Designing a nanobody against a Corynebacterium methyltransferase DNA-binding domain protein

A surface that mixes hydrocarbon side chains with amides and charges poses a chemical problem: a binder has to cover the greasy parts without leaving polar groups cut off from water and unpaired. The target here, the methylated-DNA-[protein]-cysteine S-methyltransferase DNA binding domain-containing protein from Corynebacterium, presented such a mixture across its helices and loops.

Target sequence: MSDSSDLAQRVLAIVAVIPPGNVSSYGEVAKLAECGARNVGTVMNRHGGNAAWWRVVRANGASHDPVRAEEYWDREGIEHSNGRVAMHKHGMDARDLNELLGDDAMRDE

The starting binder was a 121-residue nanobody (VHH): QVQLQESGGGLEQPGGSLRLSCATSGVFVPLIATGWYRQAPGKQRELVATFAVLGRTKYADFVEGRFTISRDNAKNTVYLQMNGLRPEDTAVYYCHARYYDSLEDKTYDYWGQGTQVTVSS

Predicted complex (target, then binder):
Amino acid sequence: MSDSSDLAQRVLAIVAVIPPGNVSSYGEVAKLAECGARNVGTVMNRHGGNAAWWRVVRANGASHDPVRAEEYWDREGIEHSNGRVAMHKHGMDARDLNELLGDDAMRDE
Amino acid sequence: QVQLQESGGGLEQPGGSLRLSCATSGVFVPLIATGWYRQAPGKQRELVATFAVLGRTKYADFVEGRFTISRDNAKNTVYLQMNGLRPEDTAVYYCHARYYDSLEDKTYDYWGQGTQVTVSS
């Protein structure tokens, strides 16, 4: 296991709890993972194929790959225009994500 | 896939202590929680303690501050320090891990084989 696996696990677990129909930003994920937004970007670039990468966008709603992201956004009912998600409708901040992560981690099923 | 190996169980006297360990291995997956459940004969499996990936913890009410869950990030190992043991703590203790597959939007739960903790009365 690599010396950076803890950061990747934190970032990917945070991204994993973003519900369908919602997004968060690199910055909000970074706040929760206690890293920089560039670190989140690096993790998503290296491991994003195993995660819902279209649910992580820039603060202005832009995706790193808007052409591919738009298909996923449409499937999930995420409003967007000009390659940018309507963040006021679909964006989740670090507090929202932290509550979801705690709820999912502790759900008794 | 994900494999969980418990250790540290055994026989102890009331008021004694045990430290349970759970090592995770296998294919890398982003676990969102790891923790401990227990099951006494004839009873349903119940949560003891859980450790969310970002450090939030939860304990069952019956723990009453006697147990502490912790994680060693370098070893991918979660511990349950059990102090003030009581006869009613006698049970098989199972390591648990939760994985969320965001592509399928599904939660998976993984369980170890269990380690017996016996507290004499």

Nothing was measured in a lab, and every structure and effect below was a computer prediction. Residues are numbered sequentially along each chain, without an antibody numbering scheme. A script chose the substitutions and made each mutant from the current lead, meaning the best design up to that point. The first lead was the starting nanobody, which could not be placed reliably on the target.

1. The first mutant combined P30I and L31G in CDR1 with L103F in CDR3. With no dependable starting pose, the old residues had no contacts to assign. The combination was predicted to be deleterious, and the starting design remained the current lead. The mutant's placement was also uncertain, so contacts could not explain the result.

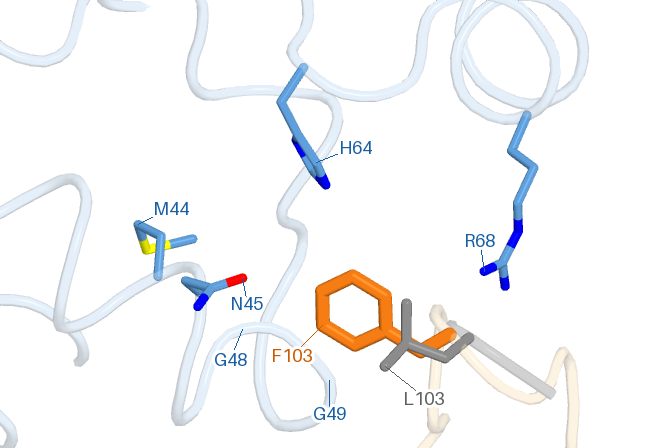
L103F with the old binder laid onto the new pose, showing the old side chain in gray, the new one in orange and target residues, including M44, N45 and H64, in blue. Throughout, dashed lines are the polar contacts of just the one model drawn; the text goes by what most predictions agree on, which may be fewer bonds.

2. P30V changed only the CDR1 proline, which had no assignable partner. This was predicted to be strongly beneficial, and the mutant became the current lead. The nanobody now had a defined pose, with V30 resting against target L12 and A13. A small hydrophobic side chain plausibly suited that helix face, although removing the proline could also have helped by changing the loop's shape in this particular sequence.

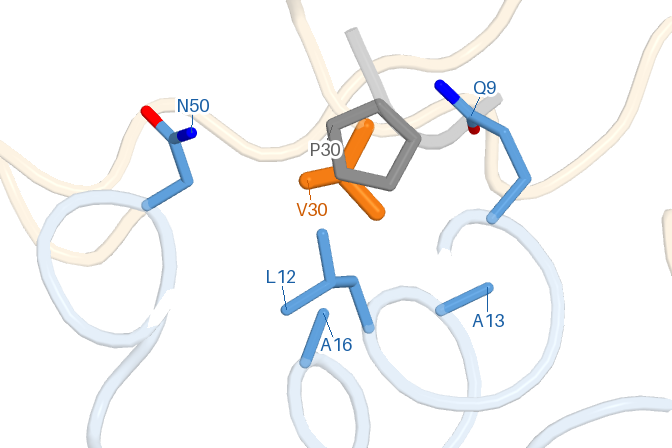
P30V beside target Q9, L12, A13, A16 and N50.

3. R98T replaced a CDR3 arginine that hydrogen-bonded to the backbone of target D104 and lay against both D104 and R107, close to the latter's positive charge. The prediction was strongly deleterious, and the mutant had no reliable pose. Threonine was probably too short to reach the target backbone, a loss that seemed to outweigh any relief from charge repulsion.

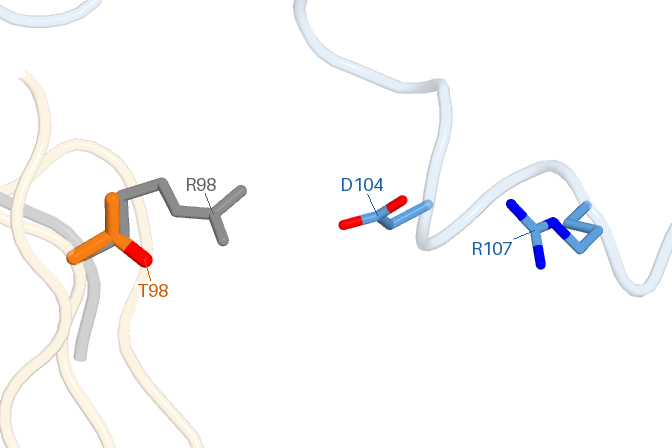
R98T with target D104 and R107.

4. T107N altered a CDR3 threonine that had no consistent contact with the target. The substitution was predicted to be neutral and was not carried forward. The asparagine only grazed target A16 and D104. Elsewhere, binder Y37 gained a hydrogen bond to the backbone of target R107, binder T50 met target A105, and binder R98 formed a salt bridge with target D104. These additions brought no net gain, a reminder that more modelled contacts need not mean a better design.

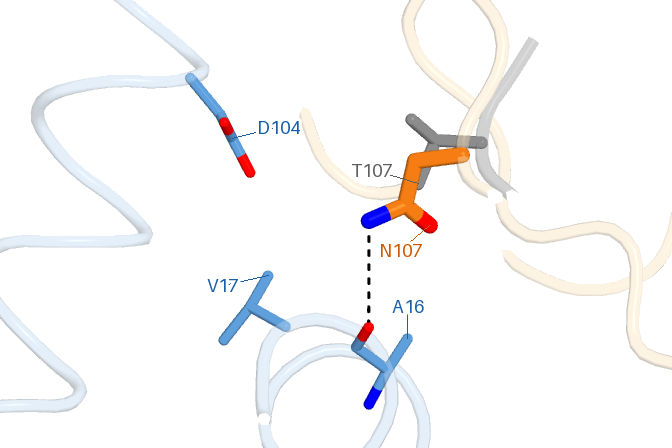
T107N near target A16, V17 and D104.

5. V29Y and V30Y in CDR1 came with R56L in CDR2. In the current lead, the backbone of V29 hydrogen-bonded to target Q9, V30 sat on target L12 and A13, and R56 hydrogen-bonded to target N98, including its backbone. Together they were predicted to be highly deleterious, leaving no trustworthy pose. The tyrosines may have been too bulky so close to the helix, and leucine could not supply arginine's side-chain hydrogen bonds, but the individual effects were not separable.

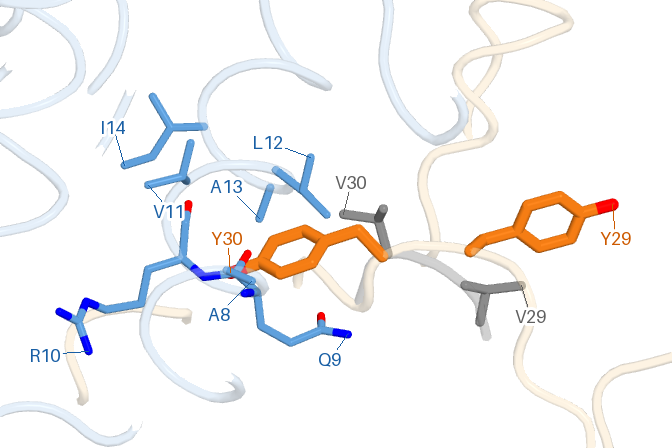
V30Y and V29Y laid onto the earlier design's pose, with target residues A8 through I14.

6. A52G removed the methyl group from a binder CDR2 alanine that made no persistent target contact. The effect was predicted to be strongly deleterious, and the nanobody's placement became uncertain. Interface contacts did not explain this. Glycine may have loosened the loop or removed packing within the nanobody itself.

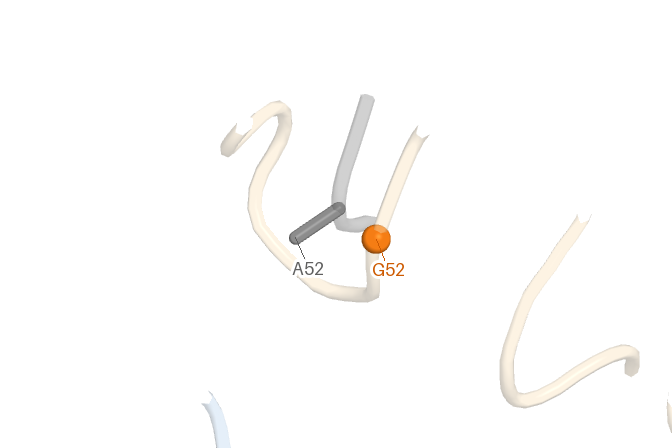
The binder's A52G substitution, with no target residue close enough to be drawn.

7. L31Y in CDR1 was combined with Y100D and S102G in CDR3. The L31 backbone had hydrogen-bonded to target Q9, Y100 had leaned on target A16, and S102 had touched target N50 while hydrogen-bonding to the backbone of target G49. This set was predicted to be severely deleterious, and no dependable complex emerged. An aspartate near target D104, a more flexible CDR3 and extra bulk in CDR1 were all possible causes.

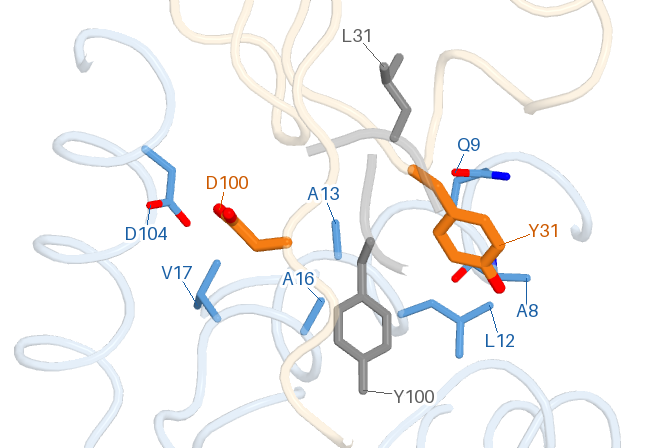
L31Y and Y100D laid onto the earlier design's pose, near target Q9, L12, A13, A16 and D104.

8. V30P, R56S and Y100R changed a residue in each CDR. V30 had contacted target L12 and A13, R56 had hydrogen-bonded to target N98, and Y100 had rested on target A16. The combination was predicted to be strongly beneficial and became the current lead, with the original proline back at position 30. In a shifted pose, P30 lay against target Q9 and L12, S56 only brushed target M106, and R100 both touched target A16 and hydrogen-bonded to its backbone. Binder F28 gained contact with target H47, and binder I32 with target L101 and A105, while binder S102 lost its links to target G49 and N50. Arginine's long stem and hydrogen-bonding tip may have favored the new seating, but no single substitution could be credited. Valine at position 30 was evidently dispensable in this background.

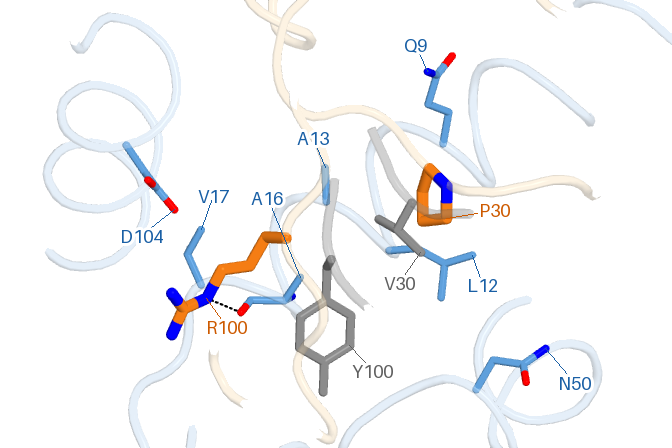
V30P and Y100R with target residues including Q9, L12, A13, A16 and D104.

9. L54M changed a CDR2 leucine nestled among target R10, I14, L32 and L101. It was predicted to be deleterious. Methionine kept all those neighbors and also reached target A33, so lost contacts were not the explanation. The branched, less flexible leucine may simply have fitted this largely hydrophobic patch at a lower cost in side-chain freedom.

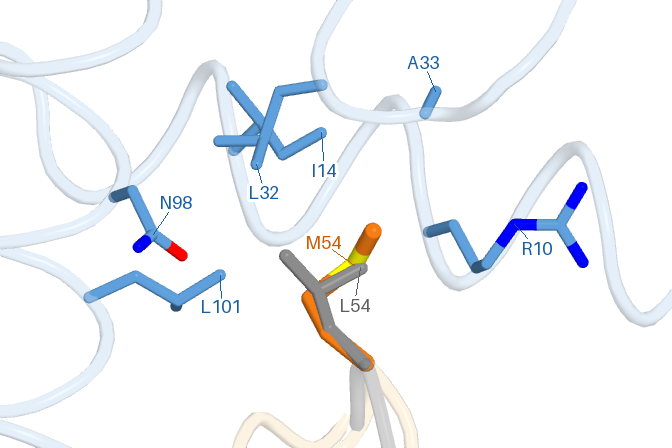
L54M among target R10, I14, L32, A33, N98 and L101.

10. D105Q replaced a CDR3 aspartate that touched target P20 and formed a salt bridge with target R55. A deleterious effect was predicted. Glutamine still met P20, but the salt bridge was gone, which was the likeliest cause. Binder P30 also lost target Q9, and binder L103 lost target N50. New hydrogen bonds from the backbones of binder V29 and L31 to target Q9, and a salt bridge between binder R100 and target D104, did not compensate.

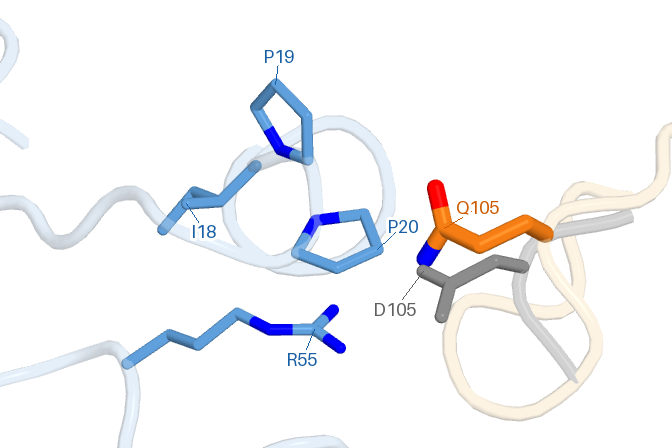
D105Q beside target I18, P19, P20 and R55.

11. S102L exchanged a CDR3 serine that sat against target A16 and hydrogen-bonded to the backbone of target A52. This substitution was predicted to be strongly deleterious. Leucine contacted target L12, N50 and A51 instead, without the hydrogen bond. The same gains at target Q9 and D104 appeared as in the previous mutant, but binder P30, N73 and L103 lost their respective contacts with target Q9, D6 and W54. The spot seemed to need a small polar residue, with a larger one disturbing the fit well beyond its own position.

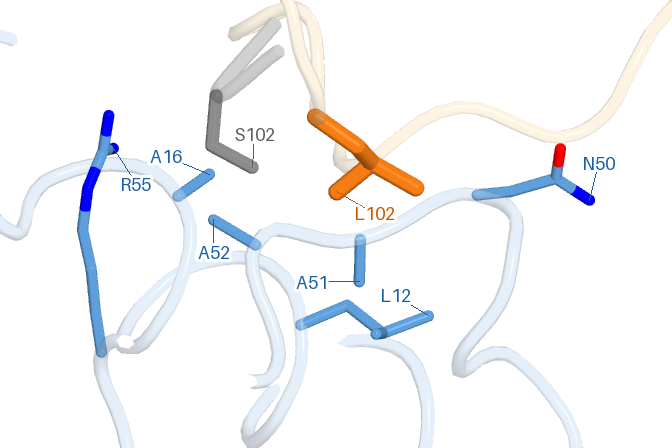
S102L with target L12, A16, N50, A51, A52 and R55.

12. L31Q and A33V in CDR1 were made together with L103V in CDR3. L31 had only skimmed target A13, binder A33 had touched target A105, and L103 had lain across target N50, A51 and W54. The predicted outcome was highly deleterious, with no reliable placement. Valine might have been too large at position 33 or too short at 103, and a contribution from the glutamine could not be excluded.

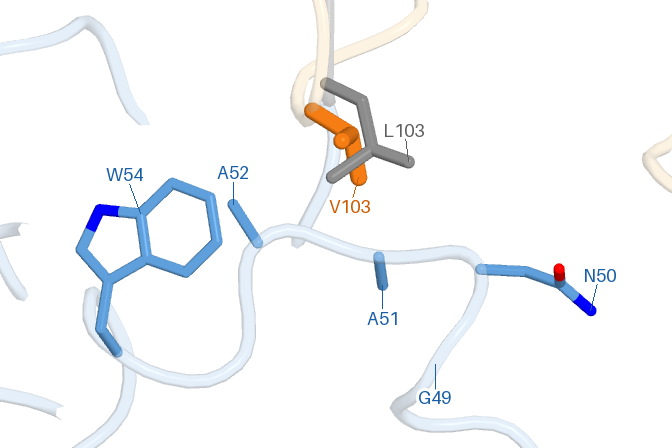
L103V near target G49, N50, A51, A52 and W54.

13. F28Y and L31F in CDR1 accompanied V53I in CDR2. F28 had contacted target Q9, L12 and H47, L31 had lightly touched target A13, and V53 had fitted against target R10, A13 and L101. These substitutions were predicted to be strongly deleterious, and the pose was no longer well defined. Each enlarged a side chain facing the same target helix, so crowding was a reasonable inference, though it could not be pinned on any one of them.

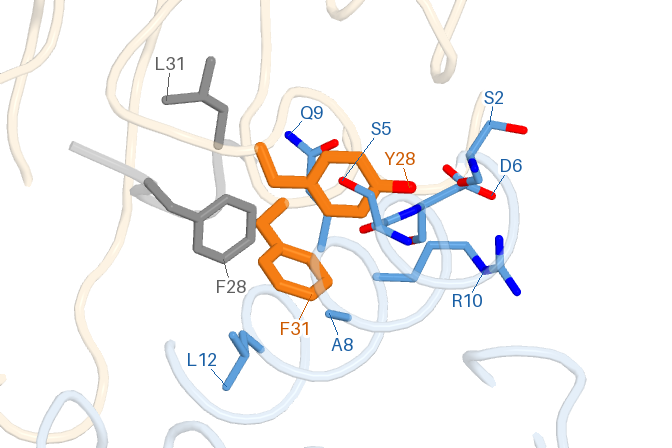
F28Y and L31F laid onto the earlier design's pose, with target residues including S5, A8, Q9 and L12.

14. V53S changed only the CDR2 valine that met target R10, A13 and L101. It was predicted to be severely deleterious. Serine hardly reached those residues, and the losses spread: binder P30 left target Q9, binder K58 lost its salt bridge to target D108, and binder T107 lost its hydrogen bond to target D104. Valine's hydrocarbon bulk probably helped seat the whole nanobody in a way that a small hydroxyl side chain could not.

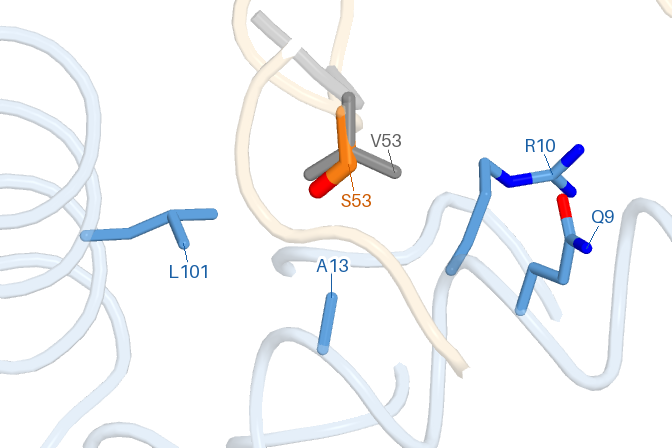
V53S facing target Q9, R10, A13 and L101.

15. R100S shortened the CDR3 arginine that lay on target A16 and hydrogen-bonded to its backbone. The change was predicted to be strongly deleterious, and no credible pose remained. As a single substitution, it showed that the current lead depended on this position in the predictions, probably because serine lacked the reach for either interaction. It did not establish how much of the eighth mutant's gain came from Y100R.

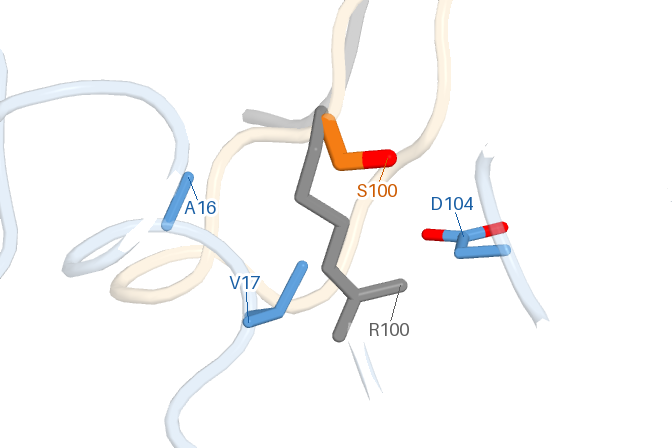
R100S laid onto the earlier design's pose, with target A16, V17 and D104.

16. L54N and T57K in CDR2 were combined with D105G in CDR3. L54 had occupied the patch of target R10, I14, L32 and L101, T57 had grazed target M106, and D105 had touched target P20 and paired with target R55. This mutant's substitutions were predicted to be highly deleterious. N54 hydrogen-bonded to target N98 but kept only L101 from the patch, K57 still just grazed M106, and G105 had no lasting contact. Binder R100 gained packing and a salt bridge with target D104, and binder T107 a hydrogen bond to target R107. However, the salt bridge from binder K58 to target D108 disappeared, as did the links from binder N73 and L103 to target D6 and N50. Lost hydrophobic packing and the missing R55 pairing probably both mattered, consistent with the single substitutions at binder positions 54 and 105.

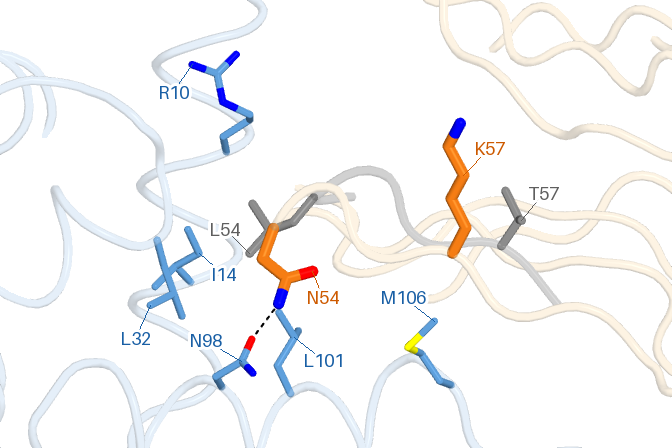
L54N and T57K with target R10, I14, L32, N98, L101 and M106.

The best design overall was the eighth mutant: QVQLQESGGGLEQPGGSLRLSCATSGVFVPLIATGWYRQAPGKQRELVATFAVLGSTKYADFVEGRFTISRDNAKNTVYLQMNGLRPEDTAVYYCHARYRDSLEDKTYDYWGQGTQVTVSS

It differed from the start only by R56S and Y100R, since position 30 had returned to proline. It was predicted to be far better than the starting nanobody, and its interface was modelled with confidence.

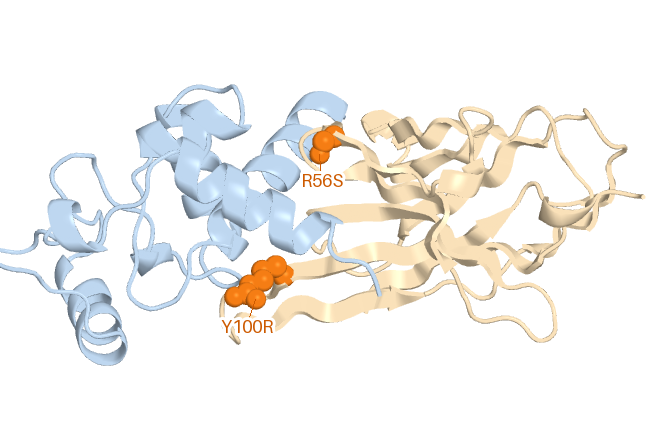
The whole final complex, with the target in pale blue, the binder in pale orange and the side chains changed by R56S and Y100R as orange spheres.

The predictions favored a binder that laid closely fitting hydrophobic side chains on the target's helices. Binder V53 and L54 covered target R10, A13, I14, L32 and L101, where branched aliphatic residues did better than serine at 53 or methionine at 54. In the final model, binder F28 and P30 extended the packing over target Q9 and L12, binder I32 and A33 met target A105, and binder L103 reached target W54, although their individual importance was less clearly established.

Around that packing, the predictions favored polar residues of the right length and charge. These were a long arginine at binder position 100 for the backbone of target A16, another at 98 for the backbone around target D104, a small serine at 102 for the backbone of target A52, and an aspartate at 105 opposite target R55. They disfavored shortening either arginine, putting a bulky hydrophobe at 102, removing the charge at 105 or placing glycine at binder position 52. Mutants that added aromatic bulk to CDR1 also fared badly, though always in the company of other substitutions.